The target is a DUF1918 domain-containing protein from Kutzneria. The site lies along a beta strand, with neighboring strands and loops around it, and the binder is a 125-residue nanobody.

Target sequence: MYAEAGDMLVVESFSIGRPGKRGLILEVRGADGAPPYVVRWLESSREATVFPGPDARVVRAAGAAPRG

Starting nanobody: QVQLQESGGGLVQPGGSLRLSCAASGFTSSNFGMGWFRQAPGKEREFVAASVIAGGTNNYADSVKGRFTISTDNAKNTVYLQMNSLNSGDTAVYYCAAAGYRGGAYIFSDEDAYWGQGTQVTVSS

Modelled complex:
């Protein structure tokens, strides 16, 4: 899995009527875009260092990369 | 209850090597992710290395990739961190952590993970 800061982490929900979880990737802590990621969940605004599971994917957000 | 006990910290000279150990008890599954974090004075705790899938994928911070190696012994529920080519930037308290799979991820936070008490590593001439 590869990500950059500014990308969106999307965790699919298999529950009917429940949308998947989405989080903004604030930082990439692994080498070469690898996990873990520091993620801020959109709904809760909570931050955590996470290793995404097999049901997660990265959605690129062009032009959303943080400025230094 | 999961308990983590770290060992192997100490004083080492630049360019030297050190091996940290973390003995874990209370694990019931091979899907437990194990990791090492560190905290230097005046800095936030940072990721060092993790083995999320037993016997498989390992992940490293850029600053330690190629120098540090994480390994696990599932029969002993022990995780190791082999640290080679140490430099002054590696001086920190090193923490062992364990995270179960929940909510689609392994989450290393004070609330969702188990943490050891830390072991001091000091790199000096």
């Amino acid at each position: 899995m590869y990500a950059e800061a500014g990308d969106m982490l999307v965790v699919e929900s298999f529950s009917i009527g429940r949308p998947g979880k989405r989080g903004l990737i604030l930082e990439v802590r692994g080498a070469d875009g690898a996990p873990p990621y520091v993620v801020r969940w959109l709904e809760s605004s909570r931050e955590a260092t996470v290793f995404p599971g097999p049901d997660a994917r990265v959605v690129r957000a062009a032009g959303a990369a943080p400025r230094g | 209850q999961v308990q983590l006990q770290e060992s192997g910290g100490g004083l080492v000279q630049p360019g030297g090597s050190l091996r940290l150990s973390c003995a874990a008890s209370g694990f019931t599954s091979s899907n437990f992710g194990m990791g090492w974090f560190r905290q230097a004075p005046g800095k936030e705790r940072e990721f060092v290395a993790a083995s999320v899938i037993a016997g498989g994928t390992n992940n490293y911070a850029d600053s330690v990739k190629g120098r540090f190696t994480i390994s696990t012994d599932n029969a002993k529920n022990t995780v190791y961190l082999q640290m080679n080519s140490l430099n002054s930037g590696d001086t920190a308290v090193y923490y062992c952590a364990a995270a179960g799979y929940r909510g689609g991820a392994y989450i290393f936070s004070d609330e969702d993970a188990y943490w050891g008490q830390g072991t001091q590593v000091t790199v000096s001439s």

All structures and effects on binding here are computed, and none has been checked by experiment. Numbering is sequential along each chain, and residues are the binder's unless marked as the target's.

At the start, CDR3 runs beside the target strand, with G104, Y106 and F108 pairing their backbones with target G53, F51 and T49, respectively. F47, A50, V52, N59, Y106 and F108 surround target F51. Each design is compared with the parent sequence, meaning the best one so far.

Q: Can you assess whether T57Y makes a better or a worse binder?

A: Neither; predicted binding stays comparable. This CDR2 position makes no steady target contact as threonine or tyrosine. Elsewhere, N59 gains contact with target P36 while F47 loses target F51. The parent sequence is unchanged.

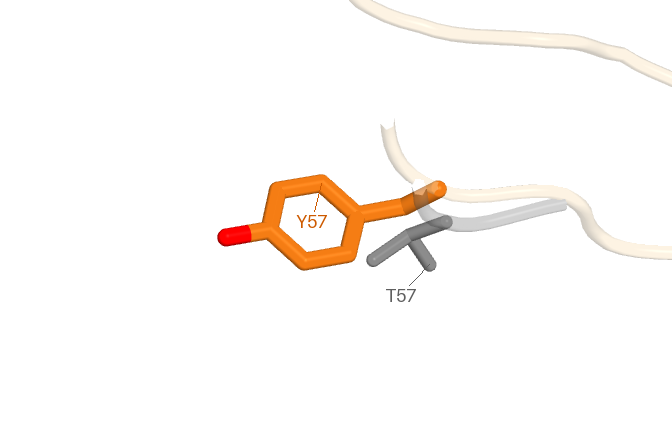
T57Y, with the old binder laid onto the new pose, shows the old side chain in gray and the new in orange, with no target residue (blue in close-ups) near enough to draw. Each close-up shows one of several predicted models, with close polar atoms joined by dashes; the text goes by what most predictions agree on, which may be fewer bonds.

Q: What's the likely effect of A105R?

A: Likely a loss in binding. A105 in CDR3 only grazes target V50 through G53, and with arginine the binder cannot be placed reliably. A long, charged side chain may suit this largely nonpolar patch poorly.

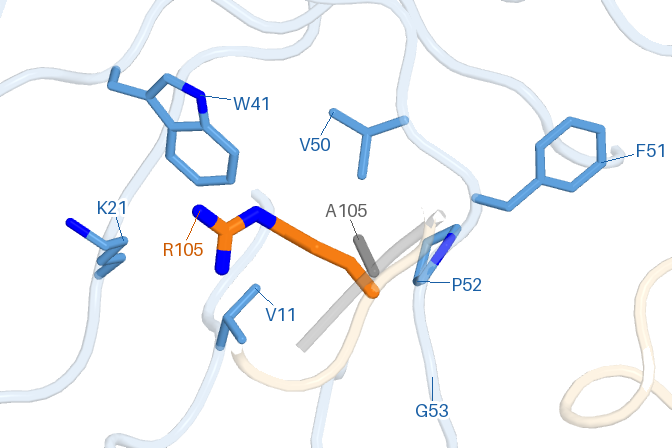
A105R is shown with target K21, W41, V50 and P52.

Q: Say what Y101F+A105V+S109T does to the interaction with the target.

A: It tightens the predicted interaction. Within CDR3, F101 keeps the tyrosine's contacts with target G53 and P54, V105 nestles against target W41, V50 and P52, and T109 adds a hydrogen bond to the target T49 backbone. Framework F37 loses target T49. The added packing and hydrogen bond may both help, though this design cannot separate them. All three substitutions enter the parent sequence.

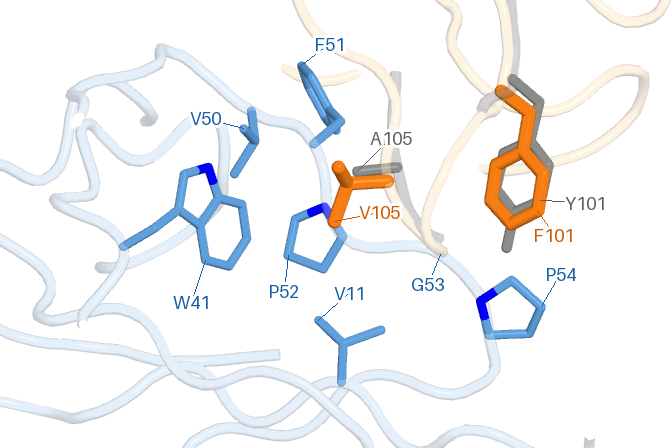
A105V and Y101F appear beside target W41, V50, P52, G53 and P54.

Q: Verdict on A50P+V52S+Y106I?

A: Strongly detrimental, by prediction. A50 and V52 in CDR2 and Y106 in CDR3 all touch target F51 in the parent sequence, and the variant has no dependable pose. Disturbing several neighbors of that ring is a plausible cause, but no single substitution can be blamed.

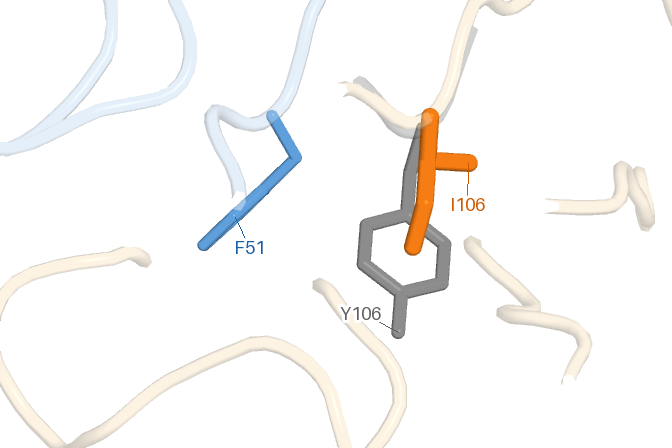
Y106I is shown beside target F51.

Q: Does I107S turn this into a better or a worse binder?

A: A better binder, as modelled. Both isoleucine and serine at this CDR3 position only brush target A48, T49 and V50, so the contacts do not explain the gain. A small polar residue may suit a spot with little to bury. S107 joins the parent sequence.

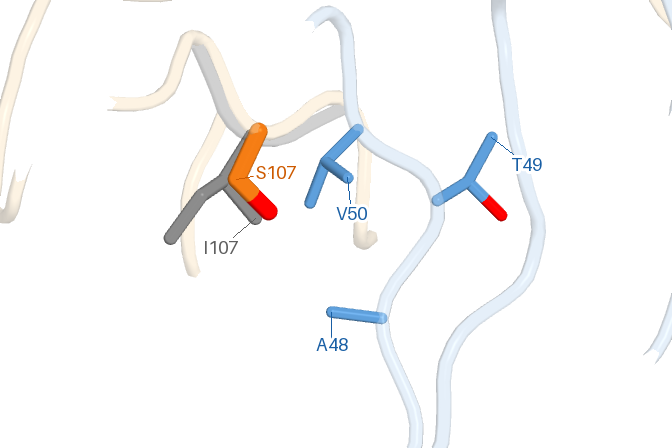
I107S appears alongside target A48, T49 and V50.

Q: What's the likely effect of N59M+Y106Q+S107I?

A: Likely a large loss in binding. In the parent sequence, N59 in CDR2 hydrogen-bonds to the target P35 backbone, and both it and Y106 lie against target F51. The variant gives up that amide and the tyrosine ring, undoes the favorable serine, and has no reliable placement. Each change could contribute.

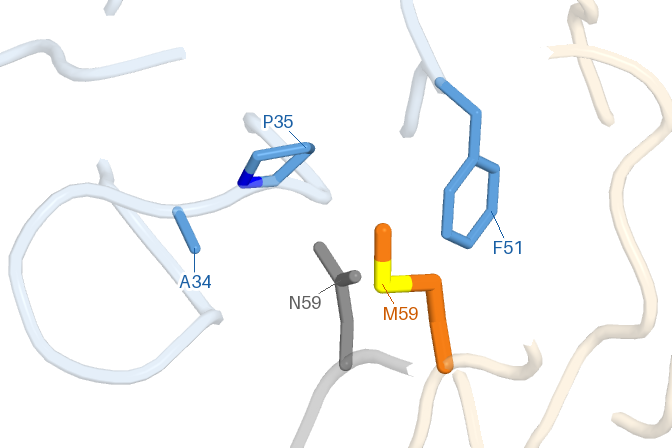
N59M is shown with target A34, P35 and F51.

Q: Say what F108L does to the interaction.

A: It is expected to loosen it. Leucine preserves the CDR3 backbone bond to target T49, but its side chain rests on that threonine instead of target F51. N59 gains target P35, while T109 loses target A48. Contact between the two phenylalanine rings appears worth keeping.

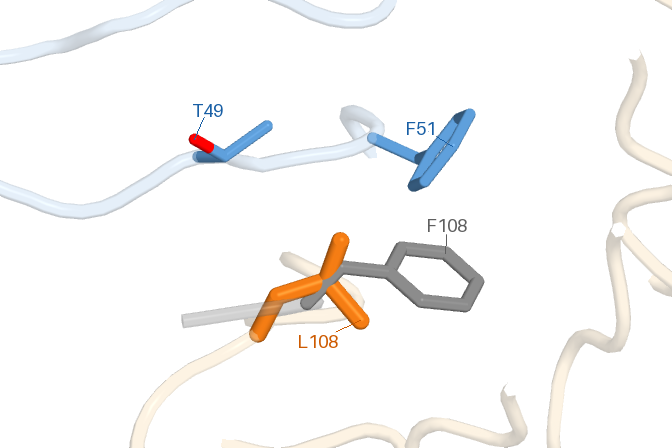
F108L appears with target T49 and F51.

Q: Verdict on Y106L?

A: Strongly detrimental to predicted binding. Leucine retains both the backbone bond and the packing with target F51. However, F101 loses target P54 and T109 loses its bond to target T49, despite new framework contacts from F37 and K65. The flat tyrosine ring may seat the whole loop in a way that branched leucine cannot.

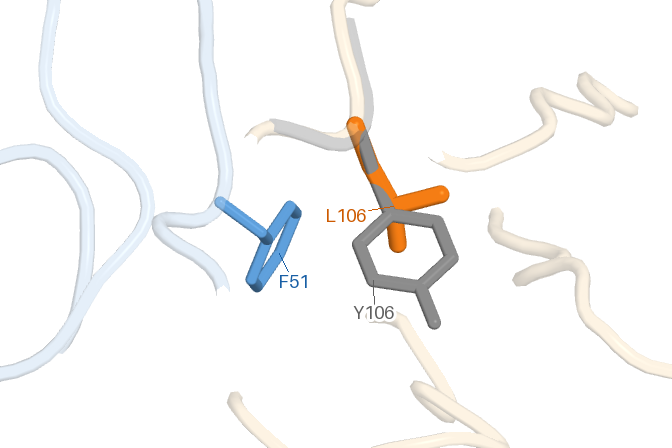
Y106L is shown next to target F51.

Q: Would you expect G103P to make a better or a worse binder?

A: A worse binder, by prediction. The G103 backbone in CDR3 hydrogen-bonds to target K21, whereas proline only skims target V11 and K21. F101 also loses target G53. Proline's ring restricts the backbone and probably disfavors the shape that makes this bond.

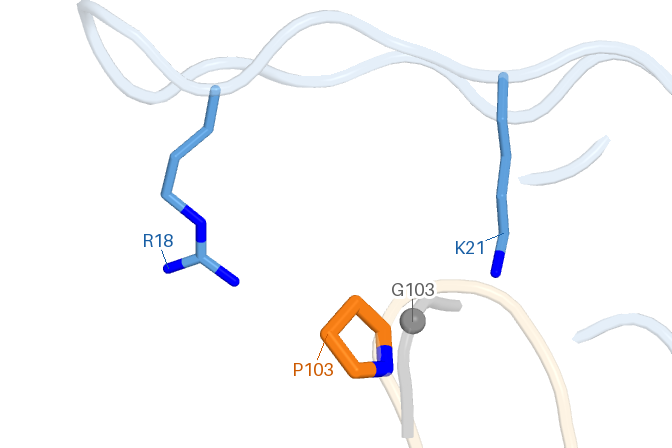
G103P appears near target R18 and K21.

Q: What's the likely effect of V105Y+S107L+F108Y?

A: Likely a large loss in binding. Y105 keeps target W41 and V50, trades target P52 for V11, and hydrogen-bonds to target K21, while G103 loses its own bond to that lysine. L107 still makes little contact, Y108 shifts its packing from target F51 to T49, and T109 loses its hydrogen bond. The combined bulk may unseat the loop.

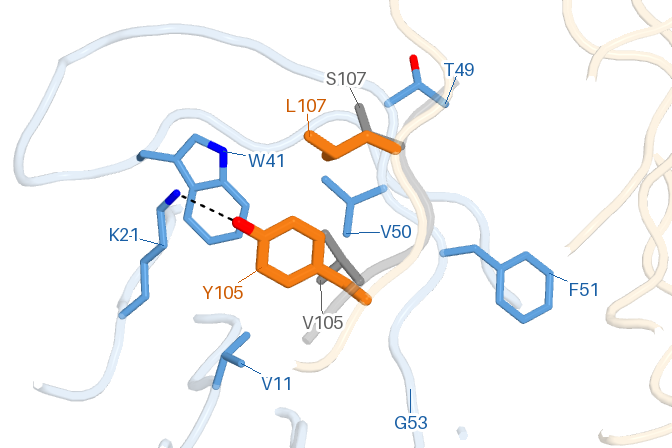
V105Y and S107L are shown with target V11, K21, W41, T49 and V50.

Q: Say what F101V+G103D+F108P does to the interaction.

A: It greatly loosens the predicted interaction. The original residues engage target G53, P54, K21, T49 and F51, and the variant's pose is too uncertain to read. Two aromatic rings and a flexible glycine go, and proline lacks the backbone NH used in strand pairing. Any of these could matter.

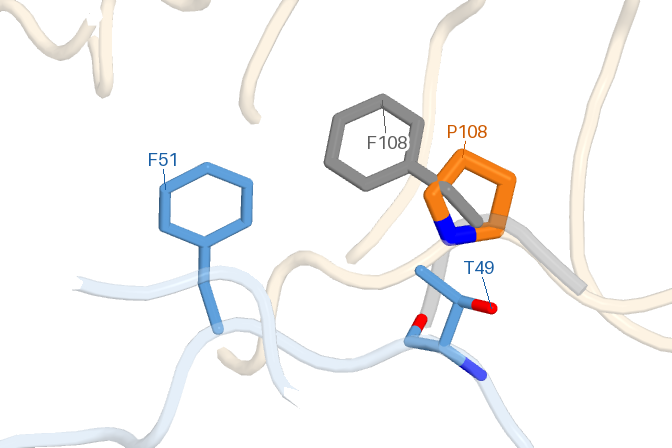
F108P appears with target T49 and F51, with the variant laid onto the earlier design's pose.

Q: Verdict on V105A?

A: Strongly detrimental, as computed. Valine's packing against target W41, V50 and P52 gives way to glancing contacts, and T109 loses its bond to target T49. New contacts from F37 and K65 do not compensate. This reversal isolates one member of the earlier triple substitution and suggests that filling the nonpolar patch matters.

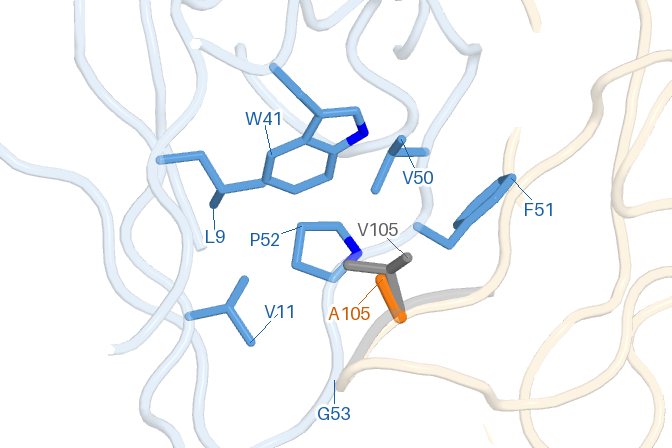
V105A is shown among target V11, W41, V50 and P52.

Q: Can you assess whether N59E gives a better or a worse binder?

A: Neither; it is predicted to stay comparable. Glutamate gives up the hydrogen bond to target P35, keeps target F51 and adds contact with target A34. That bond therefore seems replaceable. The parent sequence retains N59.

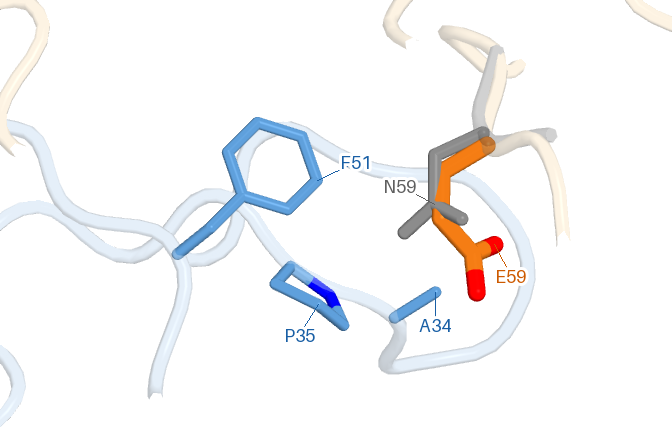
N59E appears beside target A34, P35 and F51.

Q: What's the likely effect of F101Y+Y106W+F108S?

A: Likely a large loss in binding. No trustworthy pose emerges. Tyrosine at 101 contacts target G53 and P54 in the starting nanobody, just as phenylalanine does, so suspicion falls more on enlarging one ring beside target F51 and removing another. Their separate effects remain unresolved.

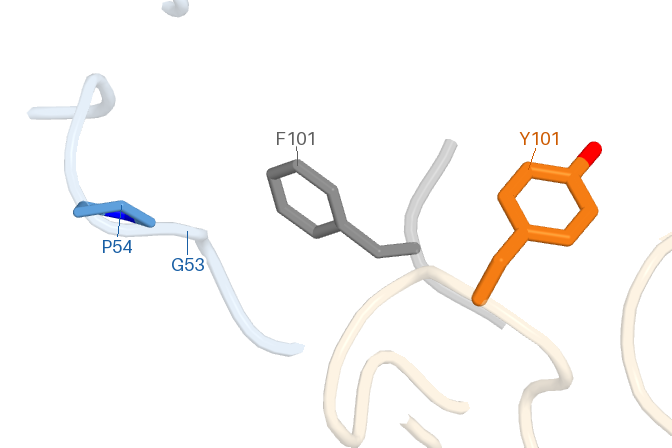
F101Y is shown with target G53 and P54, with the variant laid onto the earlier design's pose.

Q: Say what G33M does to the interaction.

A: It tightens the modelled interaction. G33 in CDR1 has no steady contact, whereas methionine reaches target F51. V52 loses its contact with that ring, and N59 its bond to target P35. The flexible, nonpolar side chain probably encloses the ring well enough to outweigh both losses. M33 joins the parent sequence.

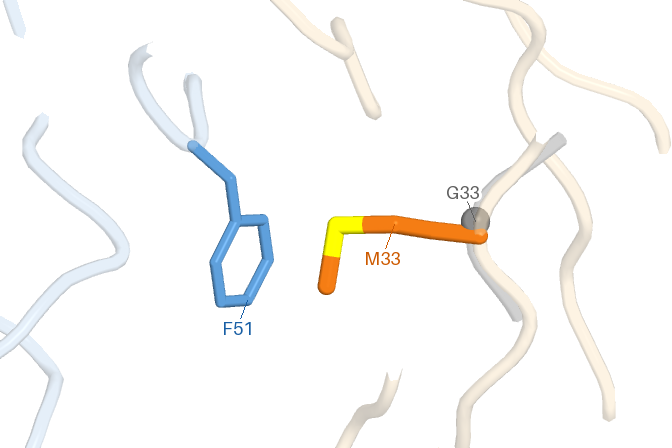
G33M appears beside target F51.

Q: Verdict on N59L?

A: Predicted to be strongly detrimental. Leucine keeps target F51 and adds packing with target P35. Farther away, F37 gains target T49 while T109 loses its bond there. These contacts hardly explain so large a drop, but since glutamate is tolerated, the position may prefer a polar tip.

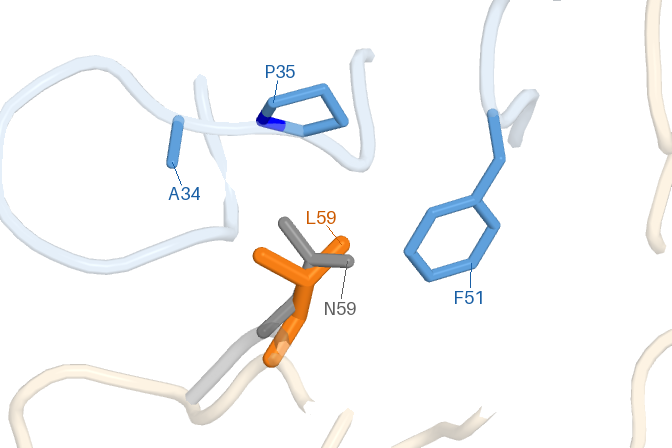
N59L is shown with target A34, P35 and F51.

Q: Does A50G make a better or a worse binder?

A: A worse binder, as modelled. Removing this CDR2 methyl group ends its contact with target F51, probably leaving a gap beside the ring, and T109 loses its hydrogen bond. A restored bond from N59 to target P35 and a salt bridge from E111 to target R46 do not make up the difference.

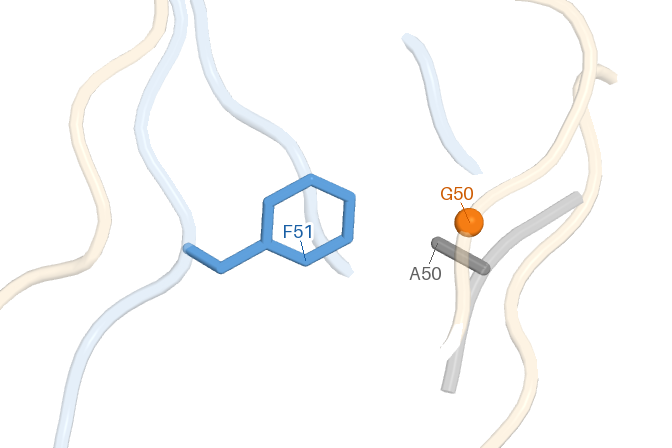
A50G appears next to target F51.

Q: What's the likely effect of Y106H?

A: Likely a loss in binding. Histidine keeps the backbone bond to target F51 but loses the packing against it, although N59 regains its bond to target P35. The smaller, more polar ring seems to cover the phenylalanine less well.

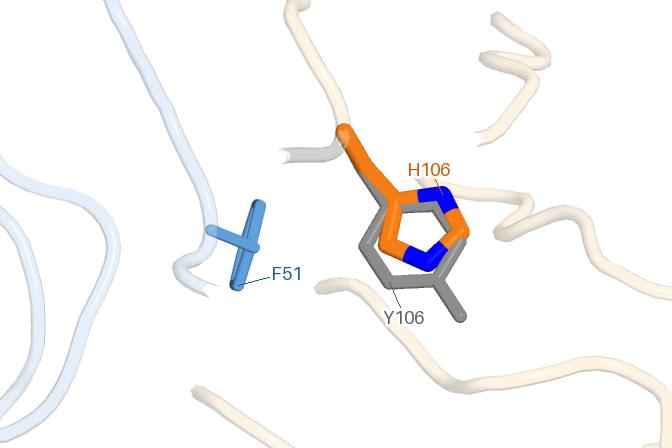
Y106H is shown with target F51.

Q: Say what G104D does to the interaction.

A: It is predicted to loosen it. Aspartate maintains the CDR3 backbone bond to target G53 and adds contact with target V11, while E111 gains a salt bridge to target R46. However, the new carboxylate sits near target D55. Charge repulsion, or the loss of glycine's backbone freedom, may be responsible.

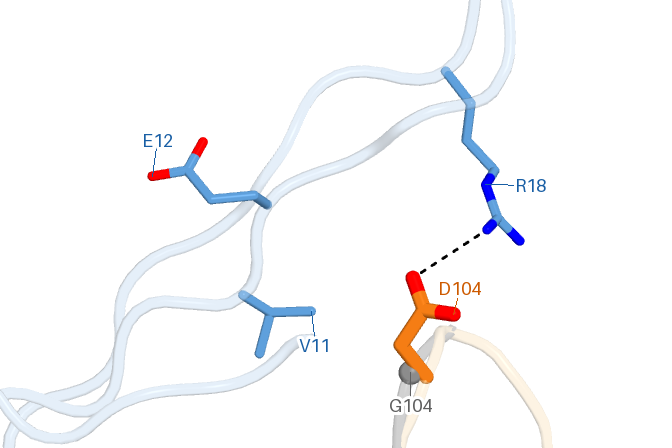
G104D appears with target V11, E12 and R18.

The best design overall carries G33M+Y101F+A105V+I107S+S109T. It is predicted to bind far better than the starting nanobody, with a confidently modelled interface.

Final sequence: QVQLQESGGGLVQPGGSLRLSCAASGFTSSNFMMGWFRQAPGKEREFVAASVIAGGTNNYADSVKGRFTISTDNAKNTVYLQMNSLNSGDTAVYYCAAAGFRGGVYSFTDEDAYWGQGTQVTVSS

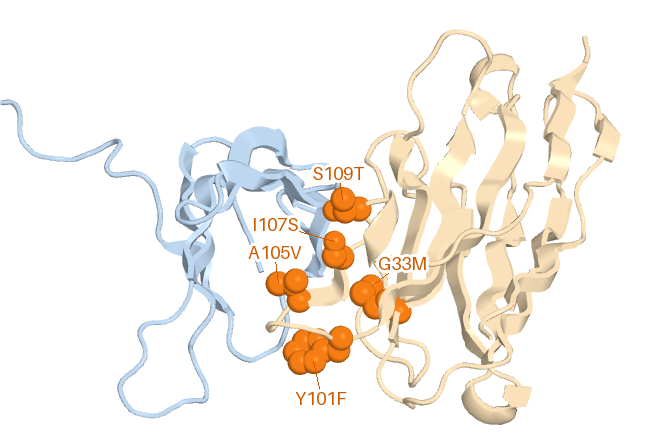
The whole final complex shows the target in pale blue and the binder in pale orange, with side chains that differ from the start as orange spheres.

Against this target, the predictions favor a CDR3 that pairs its backbone with target T49, F51 and G53, together with a close enclosure of the target F51 ring. That enclosure does best with methionine at 33, alanine at 50, tyrosine at 106, phenylalanine at 108 and a polar residue at 59. Framework F47 also lines it, and K65 forms a salt bridge with target D32, though neither position is varied here.

The predictions also favor a compact, nonpolar valine at 105 against target W41, V50 and P52, serine over isoleucine at 107, and glycines at 103 and 104. F101 covers target G53 and P54, and T109 bonds to the target T49 backbone, although neither substitution is tested alone. The changes to avoid are replacing the rings at 106 and 108, trimming 50 or 105, and placing arginine at 105, leucine at 59, proline at 103 or aspartate at 104.